# Designing a minibinder against a Brevundimonas thioredoxin-like protein

The target is a thioredoxin-like domain-containing protein from an unclassified Brevundimonas.

Target sequence: MLHSRREIVAGLGAAAVVPDTPRDFGGLAGQSHLRLGRSGPVAARLETSVDFLLIYYGAAWCGPCRIFMPTLKAAYPSLAGGRHRTEVVYVGDDNSHAATLDYASQTGMPWLIAPHAMARRSRFLSRLRGRSLPGMVLLNRNGGIETTSWARPDDSRPYQALERILAKVR

Starting binder sequence: MKKKRKELEKELKKLFKEFLDNVESSIEHTKEMLDEADDDDDDDDEDEIIKDAIDLLKVIFKNFLKQVKKAIKKYA

Predicted starting complex, target first:
């Protein structure tokens, strides 16, 4: 059943554009991301079989993010191979696309990487995050928030959020 | 000596093929990003996407050169 134009406009507020693509993870499923391949970054899209999308907000310059990374990497097999298949997308507050890609390569990120232009300009991604890093938001397919690490904009609790996320999707 | 040179040639041809595949993938990715920006009618988005495309190509080339250097060290 197609939603009415009136319904979509009301849901988007002052939106001037209505996307033609299905509403998968707030439109993220229809966008081209990157993933580290054998010979460097390659274009990649969110697979249609994914049940949840975990947005991981960080930055190369962020010390606490670098400290948290091994914990998230250790969890990734349980997220990707769990009962409810969960993909991860890194959304970086990095200074350039090169900075994002260098950080992903240095840390061996096994998940999707948002292009720098997407990370900077997406109002959807911007509205989901708080002010402190690292942070995480677990999305359902409709783009709704299942879990957020931010108790308040300046108070992100990524370890507690990851524990809750694993309990939900494993 | 001739055996090592043949192995180096084989490895370099493989690396070039992988490099070309990565460049093609990056071009398709950039086209998709630009197509999405056209829908938003924002010229500043396109300039940033082009800058990002150059950054991506730089990384692909840097990785290729690293692999070539490694292959030369291995078979030289």
């Amino acid at each position: 059943m197609l939603h009415s134009r009136r319904e979509i406009v009301a849901g988007l507020g002052a939106a001037a554009v209505v996307p033609d693509t299905p509403r998968d993870f707030g439109g993220l499923a229809g966008q081209s991301h990157l993933r580290l391949g054998r010979s460097g970054p390659v274009a990649a899209r969110l697979e249609t079989s994914v049940d949840f999308l975990l947005i991981y907000y960080g930055a190369a310059w962020c010390g606490p993010c670098r400290i948290f990374m091994p914990t998230l990497k250790a969890a990734y097999p349980s997220l990707a191979g769990g009962r409810h298949r969960t993909e991860v997308v890194y959304v970086g507050d990095d200074n350039s696309h090169a900075a994002t890609l260098d950080y992903a390569s240095q840390t061996g990120m096994p998940w999707l990487i948002a292009p720098h232009a997407m990370a900077r300009r997406s109002r959807f991604l911007s509205r989901l995050r708080g002010r402190s890093l690292p942070g995480m938001v677990l999305l359902n397919r409709n783009g709704g928030i299942e879990t957020t690490s931010w108790a308040r904009p300046d108070d992100s609790r990524p370890y507690q959020a990851l524990e809750r996320i694993l309990a939900k999707v494993r | 000596m001739k055996k090592k040179r043949k192995e180096l040639e084989k490895e370099l041809k493989k690396l070039f093929k992988e490099f070309l595949d990565n460049v093609e993938s990056s071009i398709e990715h950039t086209k998709e990003m630009l197509d999405e920006a056209d829908d938003d009618d924002d010229d500043d988005d396109e300039d940033e996407i082009i800058k990002d495309a150059i950054d991506l190509l730089k990384v692909i080339f840097k990785n290729f050169l690293k692999q070539v250097k490694k292959a030369i060290k291995k078979y030289a």

Every structure and change in binding here comes from computation, not measurement.

## The binder's two helices

Is predicted binding enhanced by giving the binder valine in place of Asn22 and tyrosine in place of both Ser25 and Glu32?

No, it is diminished. Neither this mutant nor the starting design can be placed reliably on the target, so contacts cannot say why.

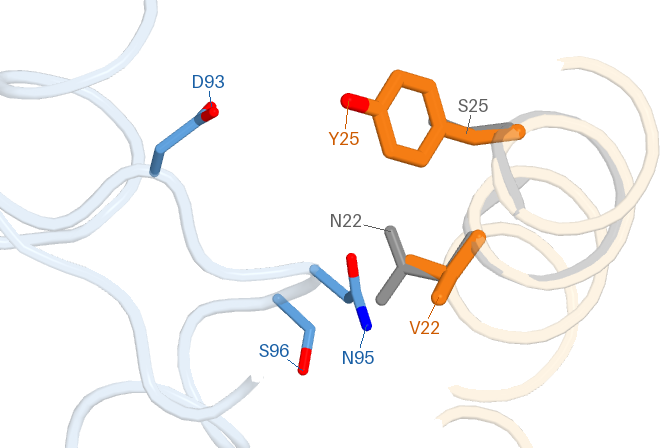
Tyrosine at 25 and valine at 22 near target Asp93, Asn95 and Ser96, with the old binder overlaid on the new pose (old side chains gray, new orange, target residues blue). Only one of the repeated predictions is pictured each time, with dashes for its possible hydrogen bonds; the text follows the consensus of the predictions, so the two can differ.

With aspartate in place of both Glu18 and Glu36, is the binder better, worse or equivalent?

Equivalent, by prediction. Both side chains shorten but keep their charge, and the pose stays uncertain. The starting design remains the running best.

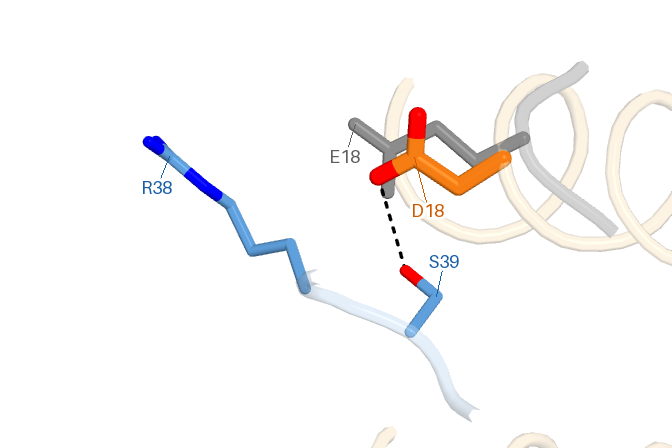
Aspartate at 18, with target Arg38 and Ser39.

Do glutamate in place of Met33 and methionine in place of Leu56 leave binding better or worse?

Worse, as modelled. One hydrophobic side chain becomes charged and another more flexible, but neither can be singled out.

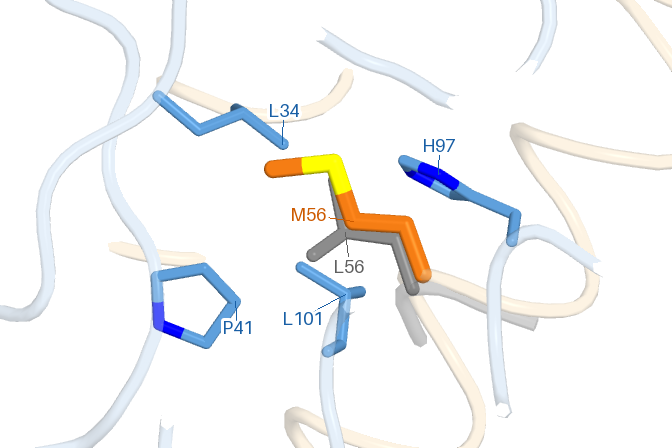
Methionine at 56, with target Leu34, Pro41, His97 and Leu101.

Say we put glutamine in place of Glu18, alanine in place of Ser25, leucine in place of His29 and tyrosine in place of Val59. Gain, loss or no real change?

A predicted loss. Helix 1 becomes less polar, and no dependable interface emerges to explain the result.

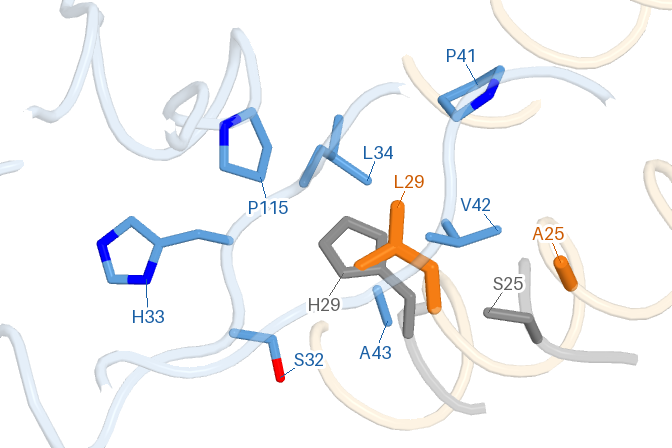
Leucine at 29 and alanine at 25, with target Ser32, His33, Leu34, Val42 and Ala43.

Is leucine in place of Glu18, with tyrosine in place of both Glu32 and Glu48, affinity-enhancing, affinity-reducing or affinity-neutral?

Affinity-reducing, as computed. Trading three acids for bulky neutral side chains leaves the binder's placement unresolved.

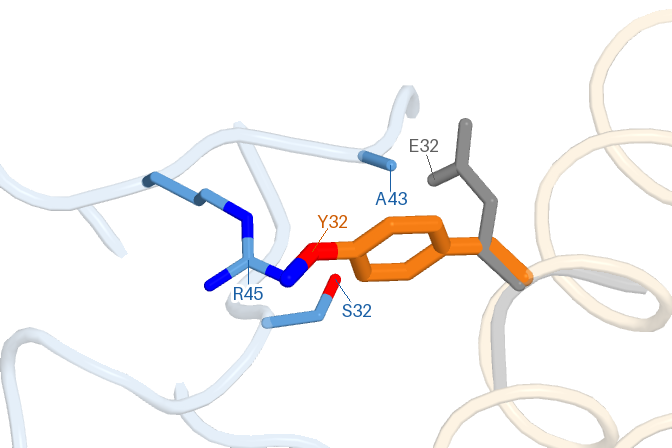
Tyrosine at 32 near target Ser32, Ala43 and Arg45, with the old binder overlaid on the new pose.

Is binding enhanced by alanine in place of Glu32 and leucine in place of Asp55?

No, predicted binding is diminished. Removing acids again fails to help, though there are no trustworthy contacts to interpret.

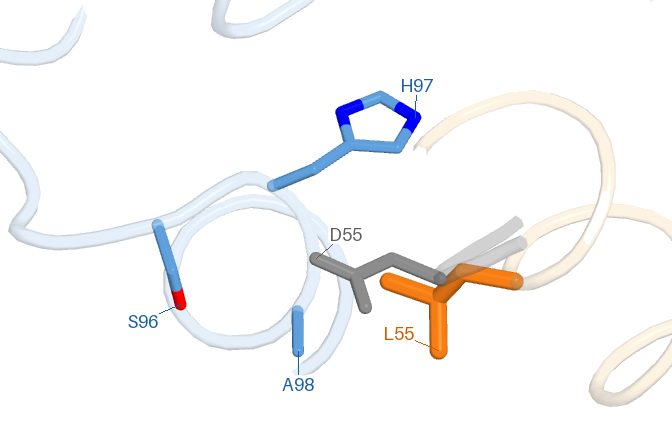
Leucine at 55, with target Ser96, His97 and Ala98.

Consider asparagine in place of Ser25, isoleucine in place of Glu36, arginine in place of Lys51 and leucine in place of Asp55: better binder, worse or equivalent?

A worse binder in prediction, still without a settled pose. Both mutants carrying Leu55 lose ground, but neither isolates it.

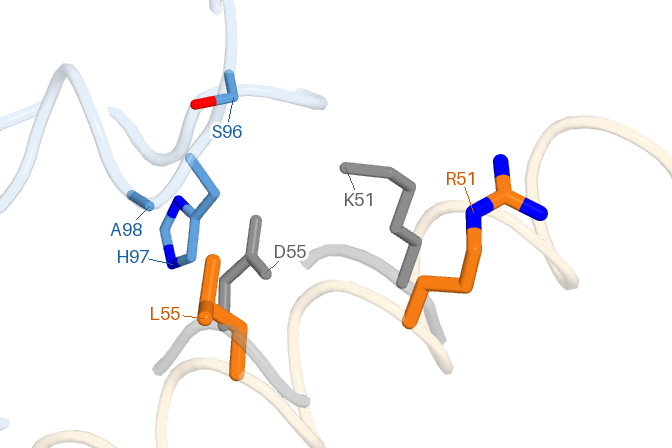
Leucine at 55 and arginine at 51, with target Ser96, His97 and Ala98.

## The target's strands and neighbouring loops

Do aspartate in place of Ser25 and leucine in place of Ala37 leave binding better or worse than the running best?

Far better, by prediction, and this mutant becomes the running best. A well-defined pose appears: binder Asp25 rests against target Val42 and Ala43 and hydrogen-bonds to the Ala43 backbone, while binder Leu37 grazes target Arg121. A carboxylate suits a strand's exposed backbone NH and may fix the helix's position, although the two mutations are not tested separately.

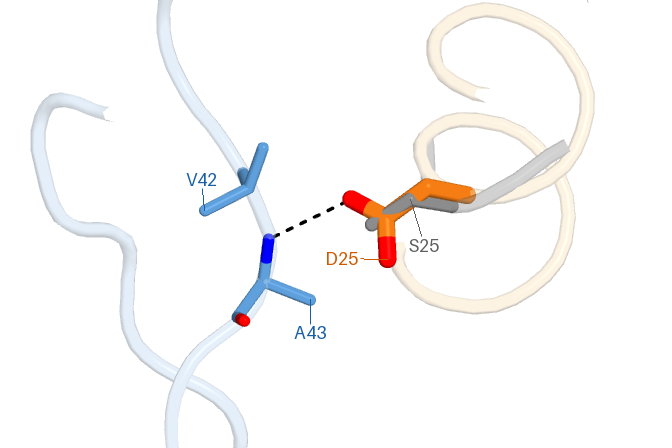
Aspartate at 25, with target Val42 and Ala43.

Suppose we put threonine in place of Asn22, glutamine in place of Glu36 and arginine in place of Lys62. Gain, loss or no real change?

A predicted gain, and all three carry forward. Binder Thr22 lies against target Ser39, giving up asparagine's hydrogen bond to that backbone. Gln36 keeps the contact with target Gln31 and bonds to the Gly30 backbone, plausibly because an amide can donate a hydrogen bond where glutamate cannot. Arg62 forms a salt bridge with target Asp102, whereas lysine had no lasting partner. Binder Gln67 also gains a bond to the target's Arg38 backbone. The credit cannot be divided.

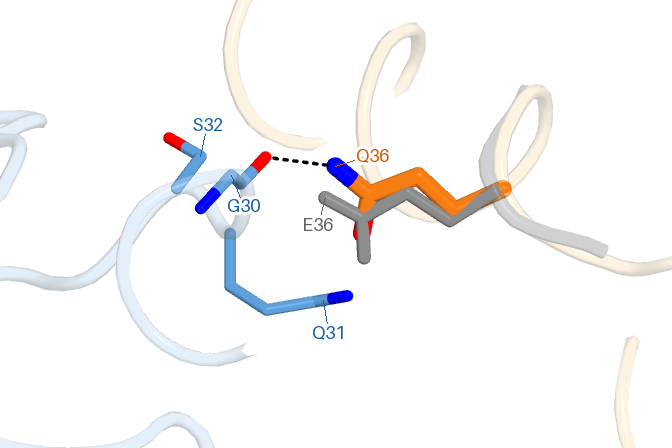
Glutamine at 36, with target Gly30, Gln31 and Ser32.

How would you categorise glutamate in place of Lys14, threonine in place of Asp25, glutamate in place of Gln36 and arginine in place of Asn63: affinity-enhancing, reducing or neutral?

Strongly affinity-reducing, as computed, and the pose becomes uncertain. Binder Asp25, Gln36 and Asn63 had bonded to the target backbone at Ala43, Gly30 and Ser39, respectively. Disturbing those bonds probably outweighs any relief of repulsion between binder Lys14 and target Arg38.

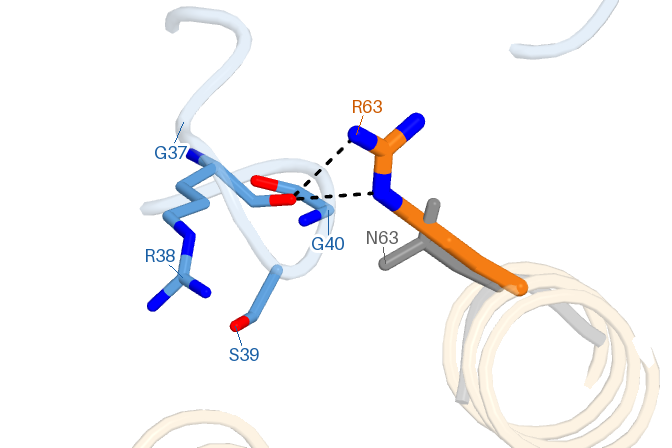
Arginine at 63, with target Gly37, Arg38, Ser39 and Gly40.

Is binding enhanced by arginine in place of Glu11, tyrosine in place of Asp25, valine in place of Glu32 and threonine in place of Ile49?

No, predicted binding is greatly diminished, with no reliable placement. Binder Glu11 had no stable contact and Ile49 only brushed target Ala117. The likelier causes are losing Asp25's backbone bond and Glu32's hydrogen bond and salt bridge to target Ser32 and Arg45, respectively.

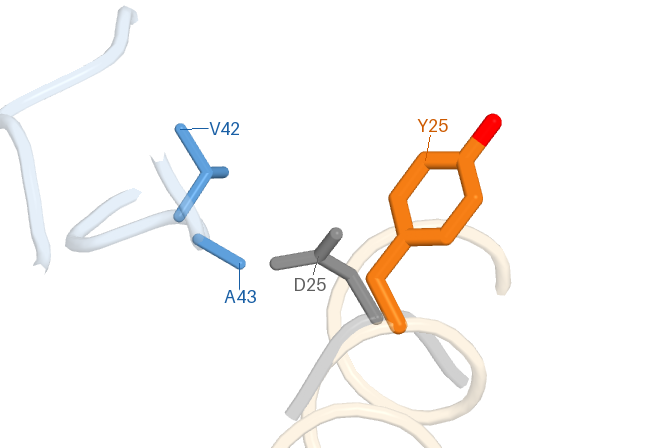
Tyrosine at 25 near target Val42 and Ala43, with the mutant overlaid on the earlier pose.

With glutamine in place of Met33 and asparagine in place of Gln67, is the binder better, worse or equivalent?

Equivalent, as modelled, so neither is kept. Binder Gln33 sits against target Pro115 as methionine did. The shorter Asn67 loses the backbone bond to target Arg38, suggesting that this bond is dispensable here.

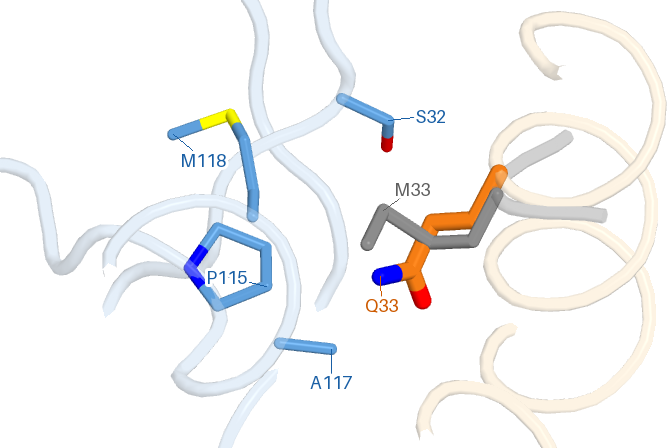
Glutamine at 33, with target Ser32, Pro115, Ala117 and Met118.

Is binding better or worse with lysine in place of Leu20, alanine in place of Glu48 and glutamine in place of both Met33 and Asn63?

Better, by prediction, and all four join the running best. Binder Gln63 bonds to the backbone of target Arg38 instead of Ser39 and nestles against Ser39 and Gly40, so its extra length may suit this loop. Binder Asp52 gains a bond to the target's His116 backbone. Gln33 keeps the contact with target Pro115, and Lys20, like leucine, has no steady partner. Ala48 gives up a salt bridge with target Arg121, which is evidently expendable in this combination.

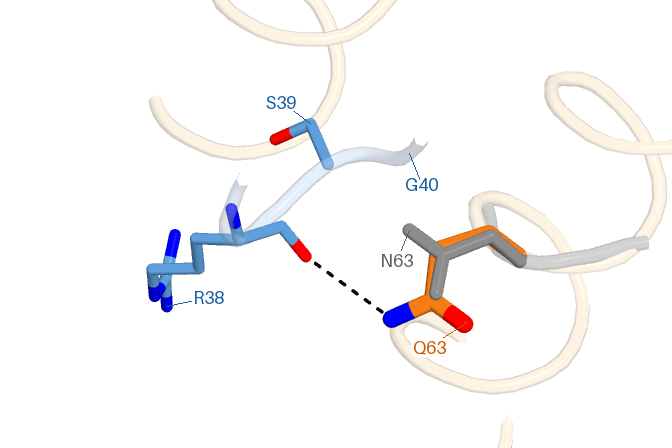
Glutamine at 63, with target Arg38, Ser39 and Gly40.

Say we introduce glutamine in place of Glu18 and asparagine in place of His29. Gain, loss or no real change?

A large predicted loss, leaving the pose undefined. Binder Glu18 had paired with target Arg38 and bonded to Ser39. Binder His29 had hydrogen-bonded to target Ser32 while fitting against Ser32, His33, Leu34 and Ala43. Glutamine lacks the charge, and asparagine probably cannot fill the ring's space.

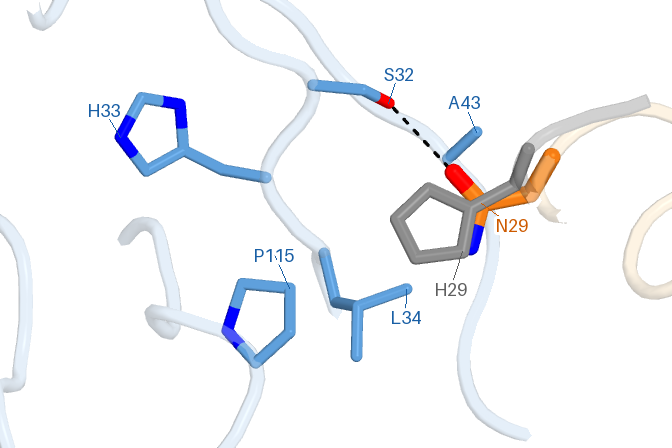
Asparagine at 29, with target Ser32, His33, Leu34, Ala43 and Pro115.

## Helix 2 and its neighbours on helix 1

Is tryptophan in place of Glu11, with asparagine in place of Ile60, affinity-enhancing, reducing or neutral?

Affinity-reducing, as computed. In the running best, Glu11 now forms a salt bridge with target Arg38, which tryptophan forfeits. Position 60 only skims the target either way. Binder Gln63 and Gln67 also lose their bonds to the Arg38 backbone, so a looser hold on this loop may outweigh Val59's new contact with target Ala98.

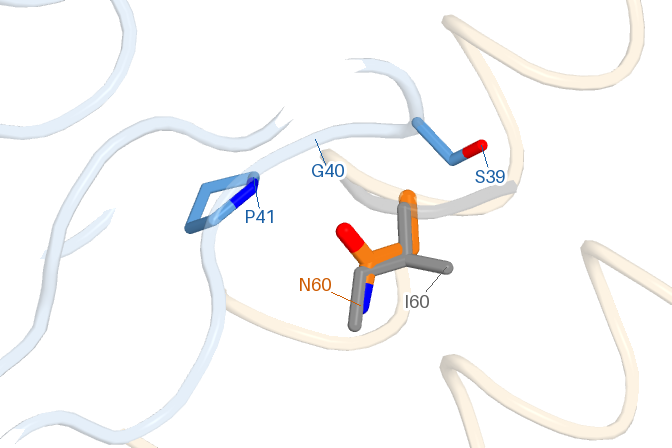
Asparagine at 60, with target Ser39, Gly40 and Pro41.

Is binding enhanced by serine in place of Asp52 and asparagine in place of Val59?

No, predicted binding falls sharply and the pose is no longer clear. Binder Asp52 had bonded to the target backbone at His116 and Ala117, which serine may be too short to reach. Val59 had covered target Pro41 and Leu101, a hydrophobic patch likely to suit an amide poorly.

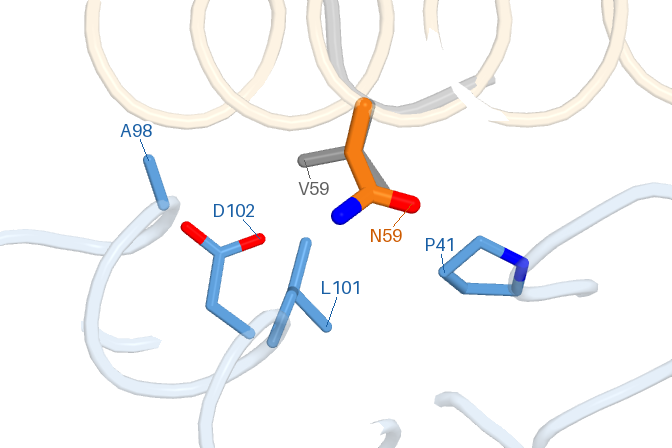
Asparagine at 59 near target Pro41, Ala98, Leu101 and Asp102, with the mutant overlaid on the earlier pose.

Consider lysine in place of Thr22, phenylalanine in place of His29 and glutamate in place of both Asp45 and Asp55: better binder, worse or equivalent?

A far worse binder in prediction, with no dependable pose. Phenylalanine keeps a ring but cannot hydrogen-bond to target Ser32. Glutamate may overshoot the target backbone at His97 and Ala98, where Asp55 had bonded. Thr22 and Asp45 had touched target Ser39 and Arg121, respectively, so any of the four could contribute.

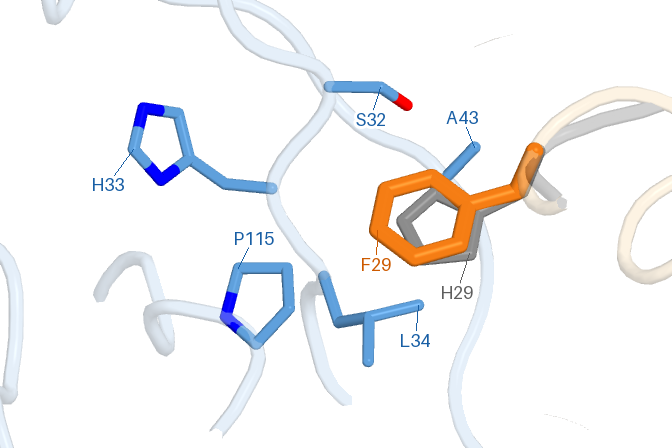
Phenylalanine at 29 near target Ser32, His33, Leu34 and Ala43, with the mutant overlaid on the earlier pose.

Do glutamine in place of Glu18, asparagine in place of Glu32 and lysine in place of Arg62 leave binding better or worse?

Worse, as modelled. Binder Gln18 keeps its bond to target Ser39 but loses the Arg38 salt bridge. Asn32 loses the bond to target Ser32, Lys62 the bridge to target Asp102, and Asp55 its bond to target His97. These polar losses probably add up.

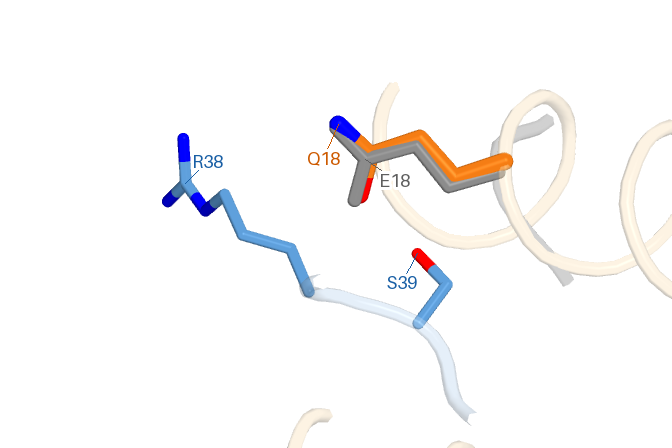
Glutamine at 18, with target Arg38 and Ser39.

## The whole interface

The overall best design differs from the start by Lys20, Thr22, Asp25, Gln33, Gln36, Leu37, Ala48, Arg62 and Gln63. It is predicted to bind far better, through a confidently modelled interface.

Final sequence: MKKKRKELEKELKKLFKEFKDTVEDSIEHTKEQLDQLDDDDDDDDEDAIIKDAIDLLKVIFRQFLKQVKKAIKKYA

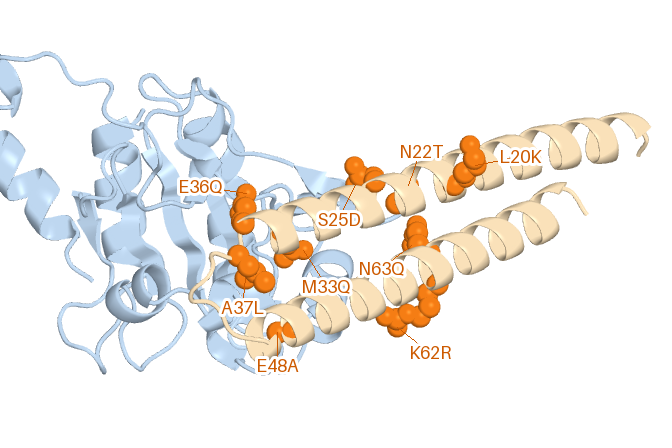
The final complex, with the target pale blue, the binder pale orange and side chains that differ from the start as orange spheres.

The predictions favor polar side chains of the right length to meet the target's backbone: binder Asp25 at target Ala43, Gln36 at Gly30, Asp52 at His116 and Ala117, Asp55 at His97 and Ala98, and Gln63 at Arg38. They also favor complementary charges, with binder Glu11 and Glu18 facing target Arg38, and Arg62 facing target Asp102. Binder His29 supplies a ring that both packs and hydrogen-bonds, joining Glu32 at target Ser32, while hydrophobic Leu56 and Val59 cover target Pro41 and Leu101.

The predictions argue against replacing binder Asp25 or His29, resizing Asp52 or Asp55, making Val59 polar, or removing the acids that face target Arg38. Because every mutant combines several mutations, these preferences for individual positions remain inferences.